The target is a YkgJ family cysteine cluster protein: MKSVSLGGVCADFTCAICCKDTKMMLSLDDIEKIEKLEYKKNDFCFLDEDGYFKLCNINGNCFFLVDNKCQIYADRPQGCKFYPIIFDLDLNKASLDNDCPLIHTISEKTLQSFTKDLKKFVRSLLREKAND

The starting nanobody, numbered sequentially along its chain: QVQLQESGGGLVQAGGSLRLSCAASGRNVSTNNMAWFRQTPGKEREFVAAIIVRRGITLYADSVKGRLTISRGNAKNTVSLQMNVLKPDDTAVYYCAAWDSYGYTTNSYWGQGTQVTVSS

A model of the two together, with the target as the first chain:
């Protein structure tokens, strides 16, 4: 799965905005890949009240954010690879997170080029949603 | 309609300092995200610094962190970029930008730019 490319700016960018108070949802595939890096599921994710698996925060930062760097950047969850492209379930469409200043470098063509993969990911989240 | 006007650019020796200012007119932008971008001829516009209202934080590109500081100005409806220890690689046209802090469709506004030239 390809990731949003910001011309190296995101890799050089120490803001880690997607990792501050993250609400990033995880697929079961994301969880499995992170466990293969020898992390324990209950340390890095939790089940929210709506049945979605989400990344944990420690003091307002993603579990994997250490010294403003993602410790698993090369293996980051699918949603983090799409960021700042996000999906609006109510509108059933891809959009951009206004909290990211780099949204101004993303064309409509680029946004639409990720739509298929993003919808596939969202469908997996919906299918994998835990019931009470 | 919002209009943004940059000022404070100019020629400076390497290691020197400049302070850029961006004034907004036509509308209060205190609740908008504000940023500085820069561009050199033949390259894409690059991010420099931003104030993100919803998160209450400031952001910097790695290439400028520790040398450049973005802040709200003392005057209402302004943002500033303090530029210290300038390098020839900082030579660019610097643009001020503002965009909505909420919502999915972004209305954004750009200034016309101010030239910063850093001589060796």
């Amino acid at each position: 799965m390809k990731s949003v490319s910001l011309g190296g700016v995101c890799a050089d960018f120490t803001c880690a905005i997607c990792c501050k108070d993250t609400k990033m949802m995880l697929s079961l595939d994301d969880i499995e890949k992170i466990e293969k890096l020898e992390y324990k599921k209950n340390d890095f994710c939790f089940l929210d009240e709506d049945g979605y698996f989400k990344l944990c925060n420690i003091n307002g930062n993603c579990f994997f954010l250490v010294d403003n760097k993602c410790q698993i950047y090369a293996d980051r969850p699918q949603g983090c690879k799409f960021y700042p492209i996000i999906f609006d379930l109510d509108l059933n469409k891809a959009s951009l997170d206004n909290d990211c200043p780099l949204i101004h470098t993303i064309s409509e063509k680029t946004l639409q080029s990720f739509t298929k993969d993003l919808k596939k990911f969202v469908r997996s989240l919906l299918r994998e949603k835990a019931n009470d | 309609q919002v209009q943004l006007q940059e000022s404070g650019g100019g020629l400076v020796q390497a290691g020197g300092s400049l302070r850029l200012s961006c004034a907004a007119s036509g509308r209060n932008v205190s609740t908008n995200n504000m940023a500085w971008f820069r561009q050199t001829p033949g390259k894409e516009r690059e991010f420099v610094a931003a104030i993100i209202v919803r998160r209450g934080i400031t952001l910097y590109a790695d290439s400028v962190k520790g040398r450049l500081t973005i802040s709200r100005g003392n005057a209402k409806n302004t943002v500033s970029l303090q530029m210290n220890v300038l390098k020839p690689d900082d030579t660019a046209v610097y643009y001020c930008a503002a965009w909505d802090s909420y919502g999915y469709t972004t209305n954004s506004y750009w200034g016309q730019g101010t030239q910063v030239t850093v001589s060796s």

All structures and outcomes here are computed predictions, unverified by measurement.

Our first candidate puts threonine in place of the binder's Met34 and glycine in place of Thr106, which is expected to leave the complex about as stable. Position 34 makes no lasting contact either way. Glycine gives up a hydrogen bond to target Asn98 and packing against Ile103, so these seem dispensable. The start remains the running best.

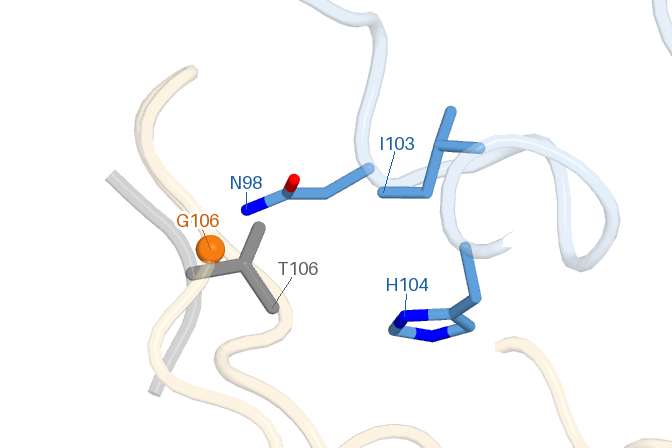
Glycine (orange) in place of Thr106 (gray), with target Asn98, Ile103 and His104 in blue. The close-ups each come from a single predicted structure, whose polar contacts are dashed; the text follows the consensus of the predictions, so the two can differ.

For the candidate with valine in place of Leu59 and threonine in place of Trp99, predicted binding is far worse. Both original residues lie against target Pro101, and the tryptophan also hydrogen-bonds to target Asn98's backbone. Smaller side chains probably leave this patch uncovered, though no reliable structure emerges.

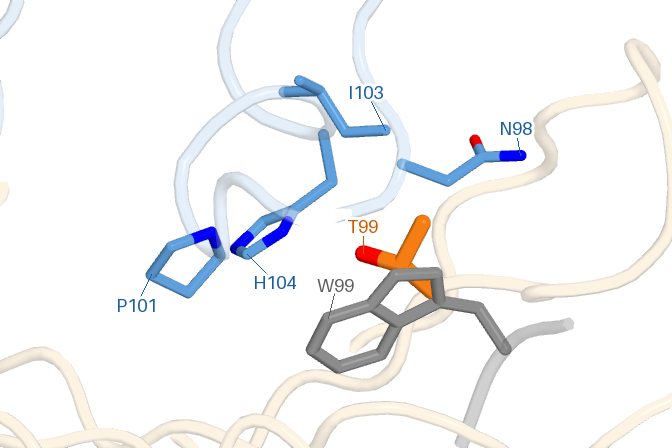
Threonine in place of Trp99, with target Asn98, Pro101 and His104.

With serine in place of Arg55 and aspartates in place of Ser101 and Tyr104, the binder is predicted to fall far below the running best. Arg55 pairs with target Asp99, and Tyr104 touches target Asp88. The new arrangement is uncertain, but added negative charge plausibly suits these acidic neighbours poorly.

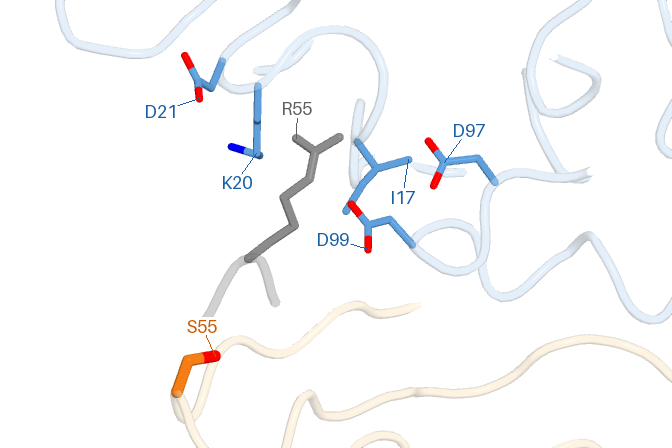
Serine in place of Arg55, overlaid on the earlier pose, with target Ile17, Lys20 and Asp99.

With glutamine in place of Trp99 and glutamate in place of Asp100, the modelled association deteriorates sharply and has no dependable geometry. Asp100 bonds to target Asn98 through its backbone, which glutamate shares, so suspicion falls on losing the ring that covers target Pro101 and His104.

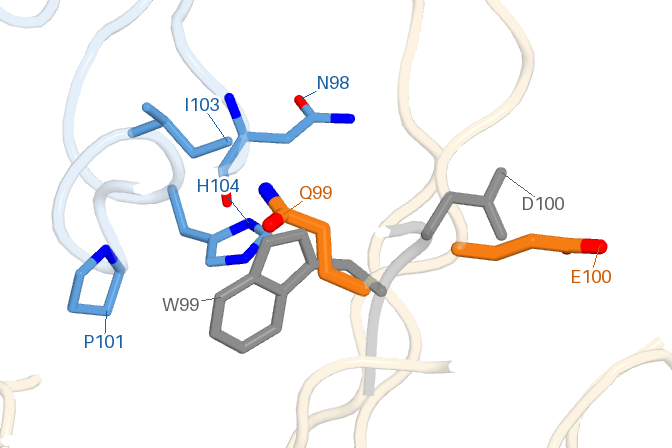
Glutamine and glutamate in place of Trp99 and Asp100, overlaid on the earlier pose, with target Asn98, Pro101 and His104.

The candidate with lysine in place of Arg55 and leucine in place of Ser101 is predicted to bind far less strongly than the running best. Lysine keeps the charge facing target Asp99, while leucine adds bulk where serine grazes target Asn98. Crowding is possible, but without a trustworthy structure we cannot assign blame.

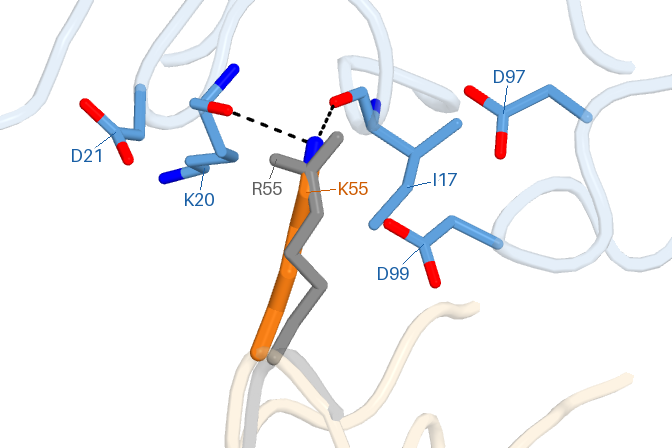
Lysine in place of Arg55, with target Ile17, Lys20 and Asp99.

Serine in place of Arg55, aspartate in place of Ser101 and asparagine in place of Tyr102 are expected to weaken the complex greatly. The binder's placement is unresolved. Serine cannot replace arginine's salt bridge to target Asp99, and the other mutations may disturb the backbone bond from Tyr102 to target Asn98.

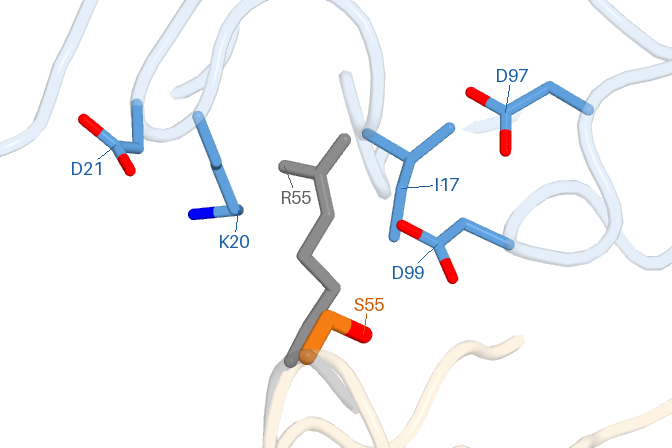
Serine in place of Arg55, superimposed on the earlier pose, with target Lys20, Asp97 and Asp99.

For the candidate with aspartate in place of Asn33, alanine in place of Gly103 and arginine in place of Thr106, computed binding is far worse, with no settled arrangement. All three original residues sit by target Asn98, and Asn33 and Thr106 hydrogen-bond to it. New charge and bulk may fit badly there.

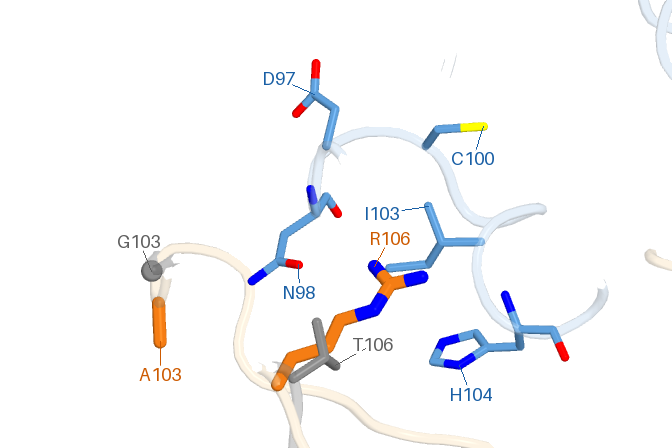
Arginine and alanine in place of Thr106 and Gly103, overlaid on the earlier pose, with target Asn98 and Ile103.

With tyrosine in place of Trp99, the binder is predicted to underperform the running best. Here we have an isolated mutation, and simply being aromatic is not enough. The geometry is uncertain, but tyrosine probably cannot combine tryptophan's broad packing with its hydrogen bond to target Asn98's backbone.

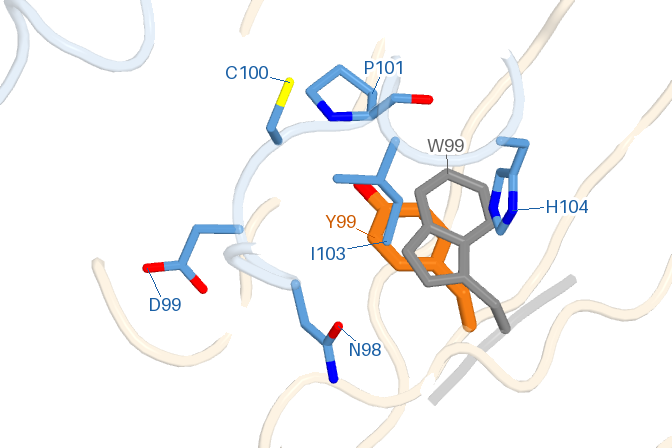
Tyrosine in place of Trp99, with target Asn98, Pro101 and His104.

With glycine in place of Thr105, the modelled association improves. Threonine makes no persistent contact, whereas the glycine backbone hydrogen-bonds to target Ser95 and the backbone of Leu96. Glycine's flexibility probably lets this loop, CDR3, settle against the target strand. The gain comes despite losing Arg54's salt bridge to target Asp97 and Tyr104's contact with target Asp88. This becomes the running best.

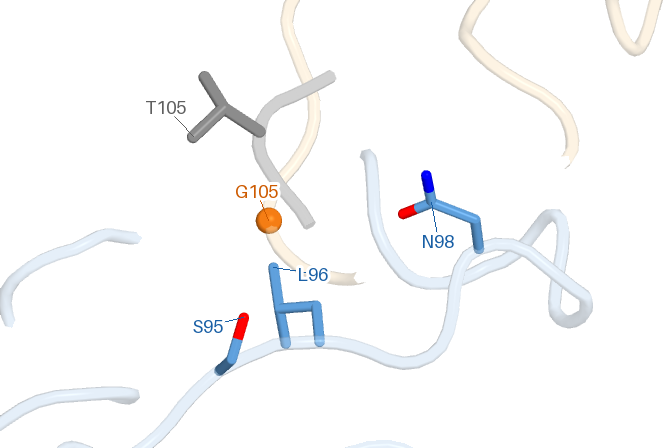
Glycine in place of Thr105, with target Ser95, Leu96 and Asn98.

The candidate with phenylalanine in place of Asn32, alanine in place of Ser101 and serine in place of Thr106 is predicted to bind about as strongly as the running best. Position 32 has no stable contact, and the others at most brush target Asn98 or Asp99, which may explain the indifference. We leave these mutations behind.

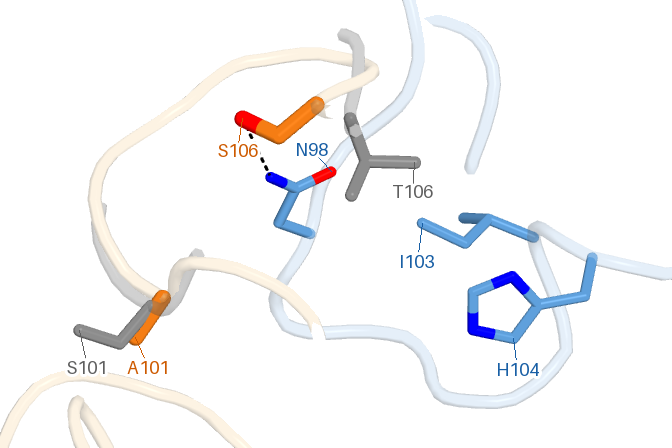
Serine and alanine in place of Thr106 and Ser101, with target Asn98, Ile103 and His104.

Lysine in place of Arg55 and arginine in place of Tyr104 are expected to leave binding essentially unchanged. Position 55 loses its salt bridge to target Asp99, while position 104 trades packing on target Ile86 for a salt bridge to Asp88. The effects may cancel, and the running best stands.

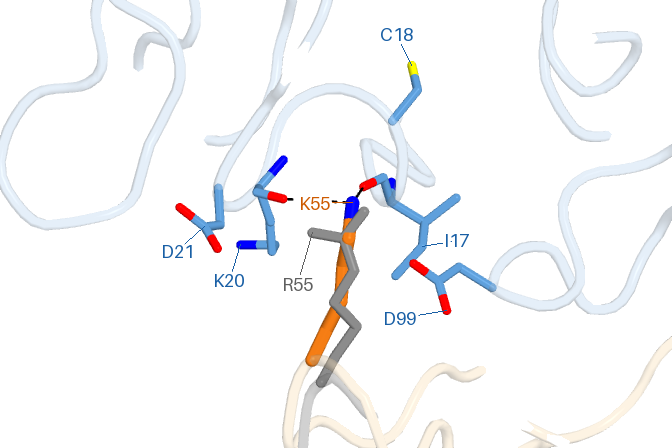
Lysine in place of Arg55, with target Ile17, Cys18, Lys20 and Asp99.

For the candidate with lysine in place of Arg55 and alanine in place of Ser108, predicted binding is better. Here lysine keeps the salt bridge to target Asp99 and the bond to Lys20's backbone, and adds one to Ile17's. Alanine rests against target His104, which serine only skims. Either mutation could be responsible, and we carry both forward.

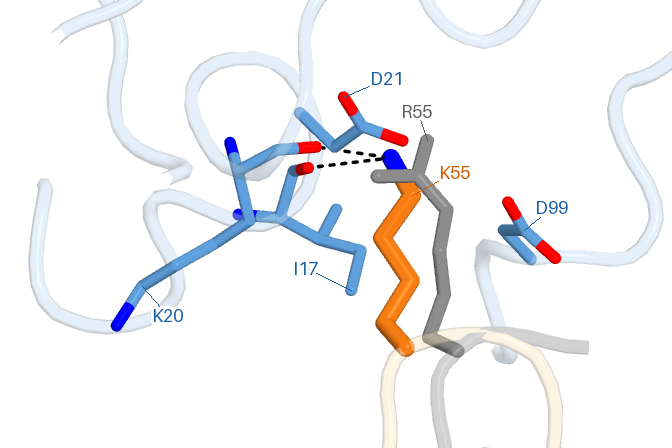
Lysine in place of Arg55, with target Ile17, Lys20, Asp21 and Asp99.

With leucine in place of Asp100, the binder is predicted to match the running best. Both residues bond to target Asn98 through their backbone, presumably why such different side chains perform alike. Aspartate stays.

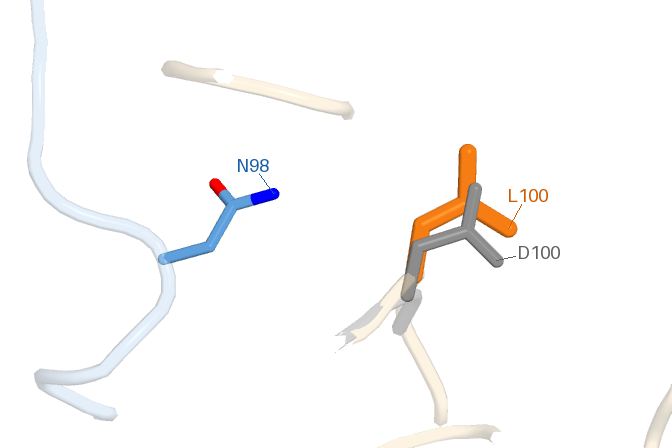
Leucine in place of Asp100, with target Asn98.

With glycine in place of Asn33 and valine in place of Ala108, the computed association deteriorates severely, leaving no convincing fit. Glycine removes the side chain that bonds to target Asn98's backbone, and branched valine may sit awkwardly against target His104. We cannot separate these possibilities.

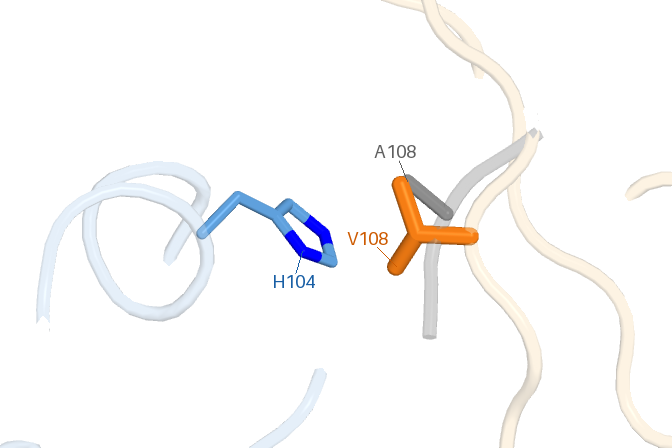
Valine in place of Ala108, overlaid on the earlier pose, with target His104.

The candidate with histidine in place of Ala108 is expected to bind about as strongly as the running best. Histidine still meets target His104, reaches Ile103 and bonds to Pro101's backbone. Meanwhile, binder Phe47 and Ala50 lose contact with target Leu102 and Pro101 respectively, perhaps offsetting those gains. We keep alanine.

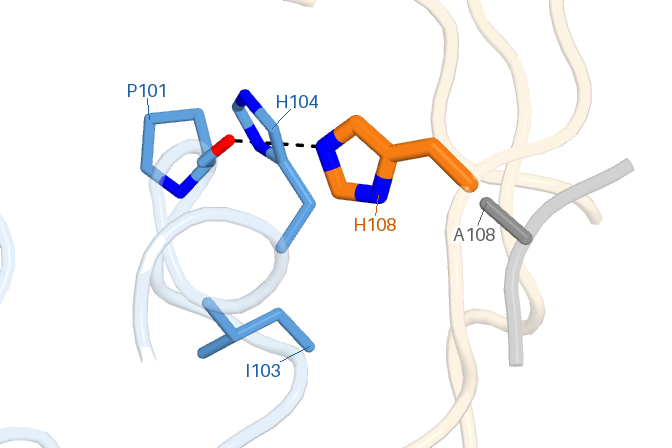
Histidine in place of Ala108, with target Pro101, Ile103 and His104.

Arginines in place of Lys55 and Ile57, with threonine in place of Gly105, are expected to weaken the complex greatly. Position 55 keeps its polar contacts, but position 57 leaves target Ile17, and position 105 loses its bonds to target Leu96 and Asn98. The binder shifts, taking Phe47 off target Val9, Pro101 and Leu102. Undoing the helpful glycine probably contributes.

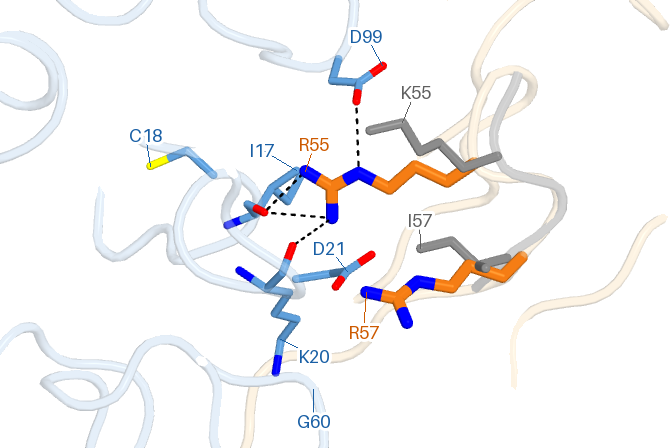
Arginines in place of Lys55 and Ile57, the old binder overlaid on the new pose, with target Ile17, Lys20, Asp21 and Asp99.

For the candidate with serines in place of Ile57 and Thr106 and glutamine in place of Asn107, predicted binding is better. Ser57 loosens contact with target Ile17, Ser106 preserves the bonds to target Asn98, and position 107 still only brushes target His104. Binder Ile52 gains packing against target Pro101, but the contacts do not clearly explain the improvement. We keep all three.

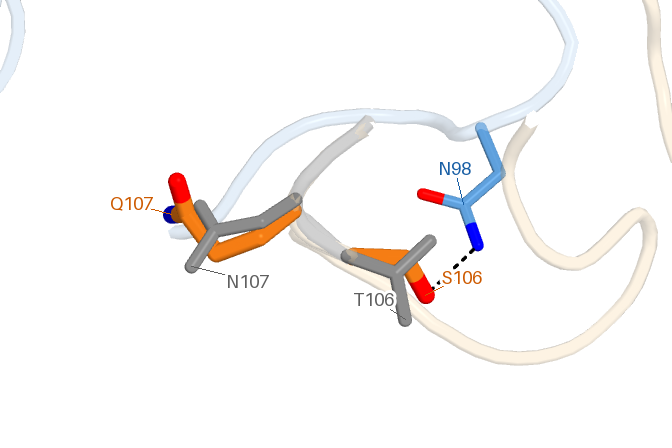
Serine and glutamine in place of Thr106 and Asn107, with target Asn98.

That gives us the overall best design: QVQLQESGGGLVQAGGSLRLSCAASGRNVSTNNMAWFRQTPGKEREFVAAIIVRKGSTLYADSVKGRLTISRGNAKNTVSLQMNVLKPDDTAVYYCAAWDSYGYGSQAYWGQGTQVTVSS

It carries Lys55, Ser57, Gly105, Ser106, Gln107 and Ala108. It is predicted to bind far better than the start, with moderate confidence in the modelled interface.

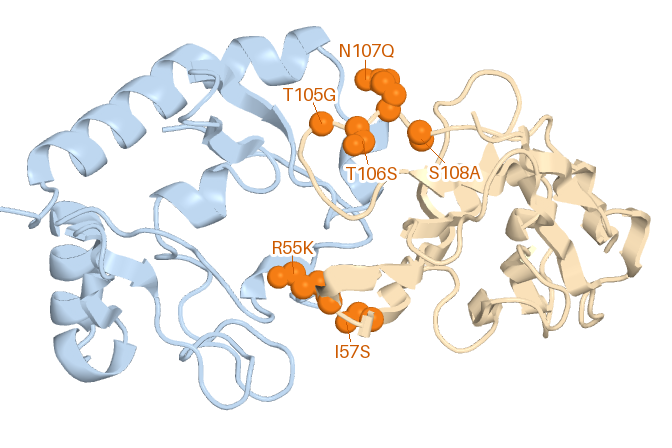
The final complex, with the target pale blue, the binder pale orange and mutated side chains as orange spheres.

So what does this target want? The predictions favor a CDR3 backbone that hydrogen-bonds to target Leu96 and Asn98, with glycine at binder position 105 the only improvement we can isolate. They favor tryptophan at 99, covering target Asn98, Pro101 and His104, and probably asparagine at 33. Positive side chains at binder positions 54 and 55 meet target Asp99, while the binder's hydrophobic Phe47, Ile52 and Leu59 surround target Pro101. Binder position 100 tolerates aspartate or leucine, and 108 alanine or histidine.

The predictions argue against replacing Trp99, even with tyrosine. They also discourage restoring threonine at 105, losing Asn33, removing the positive charge at 55, or putting acidic or bulky residues at 101, although the last three warnings rest on combined mutations.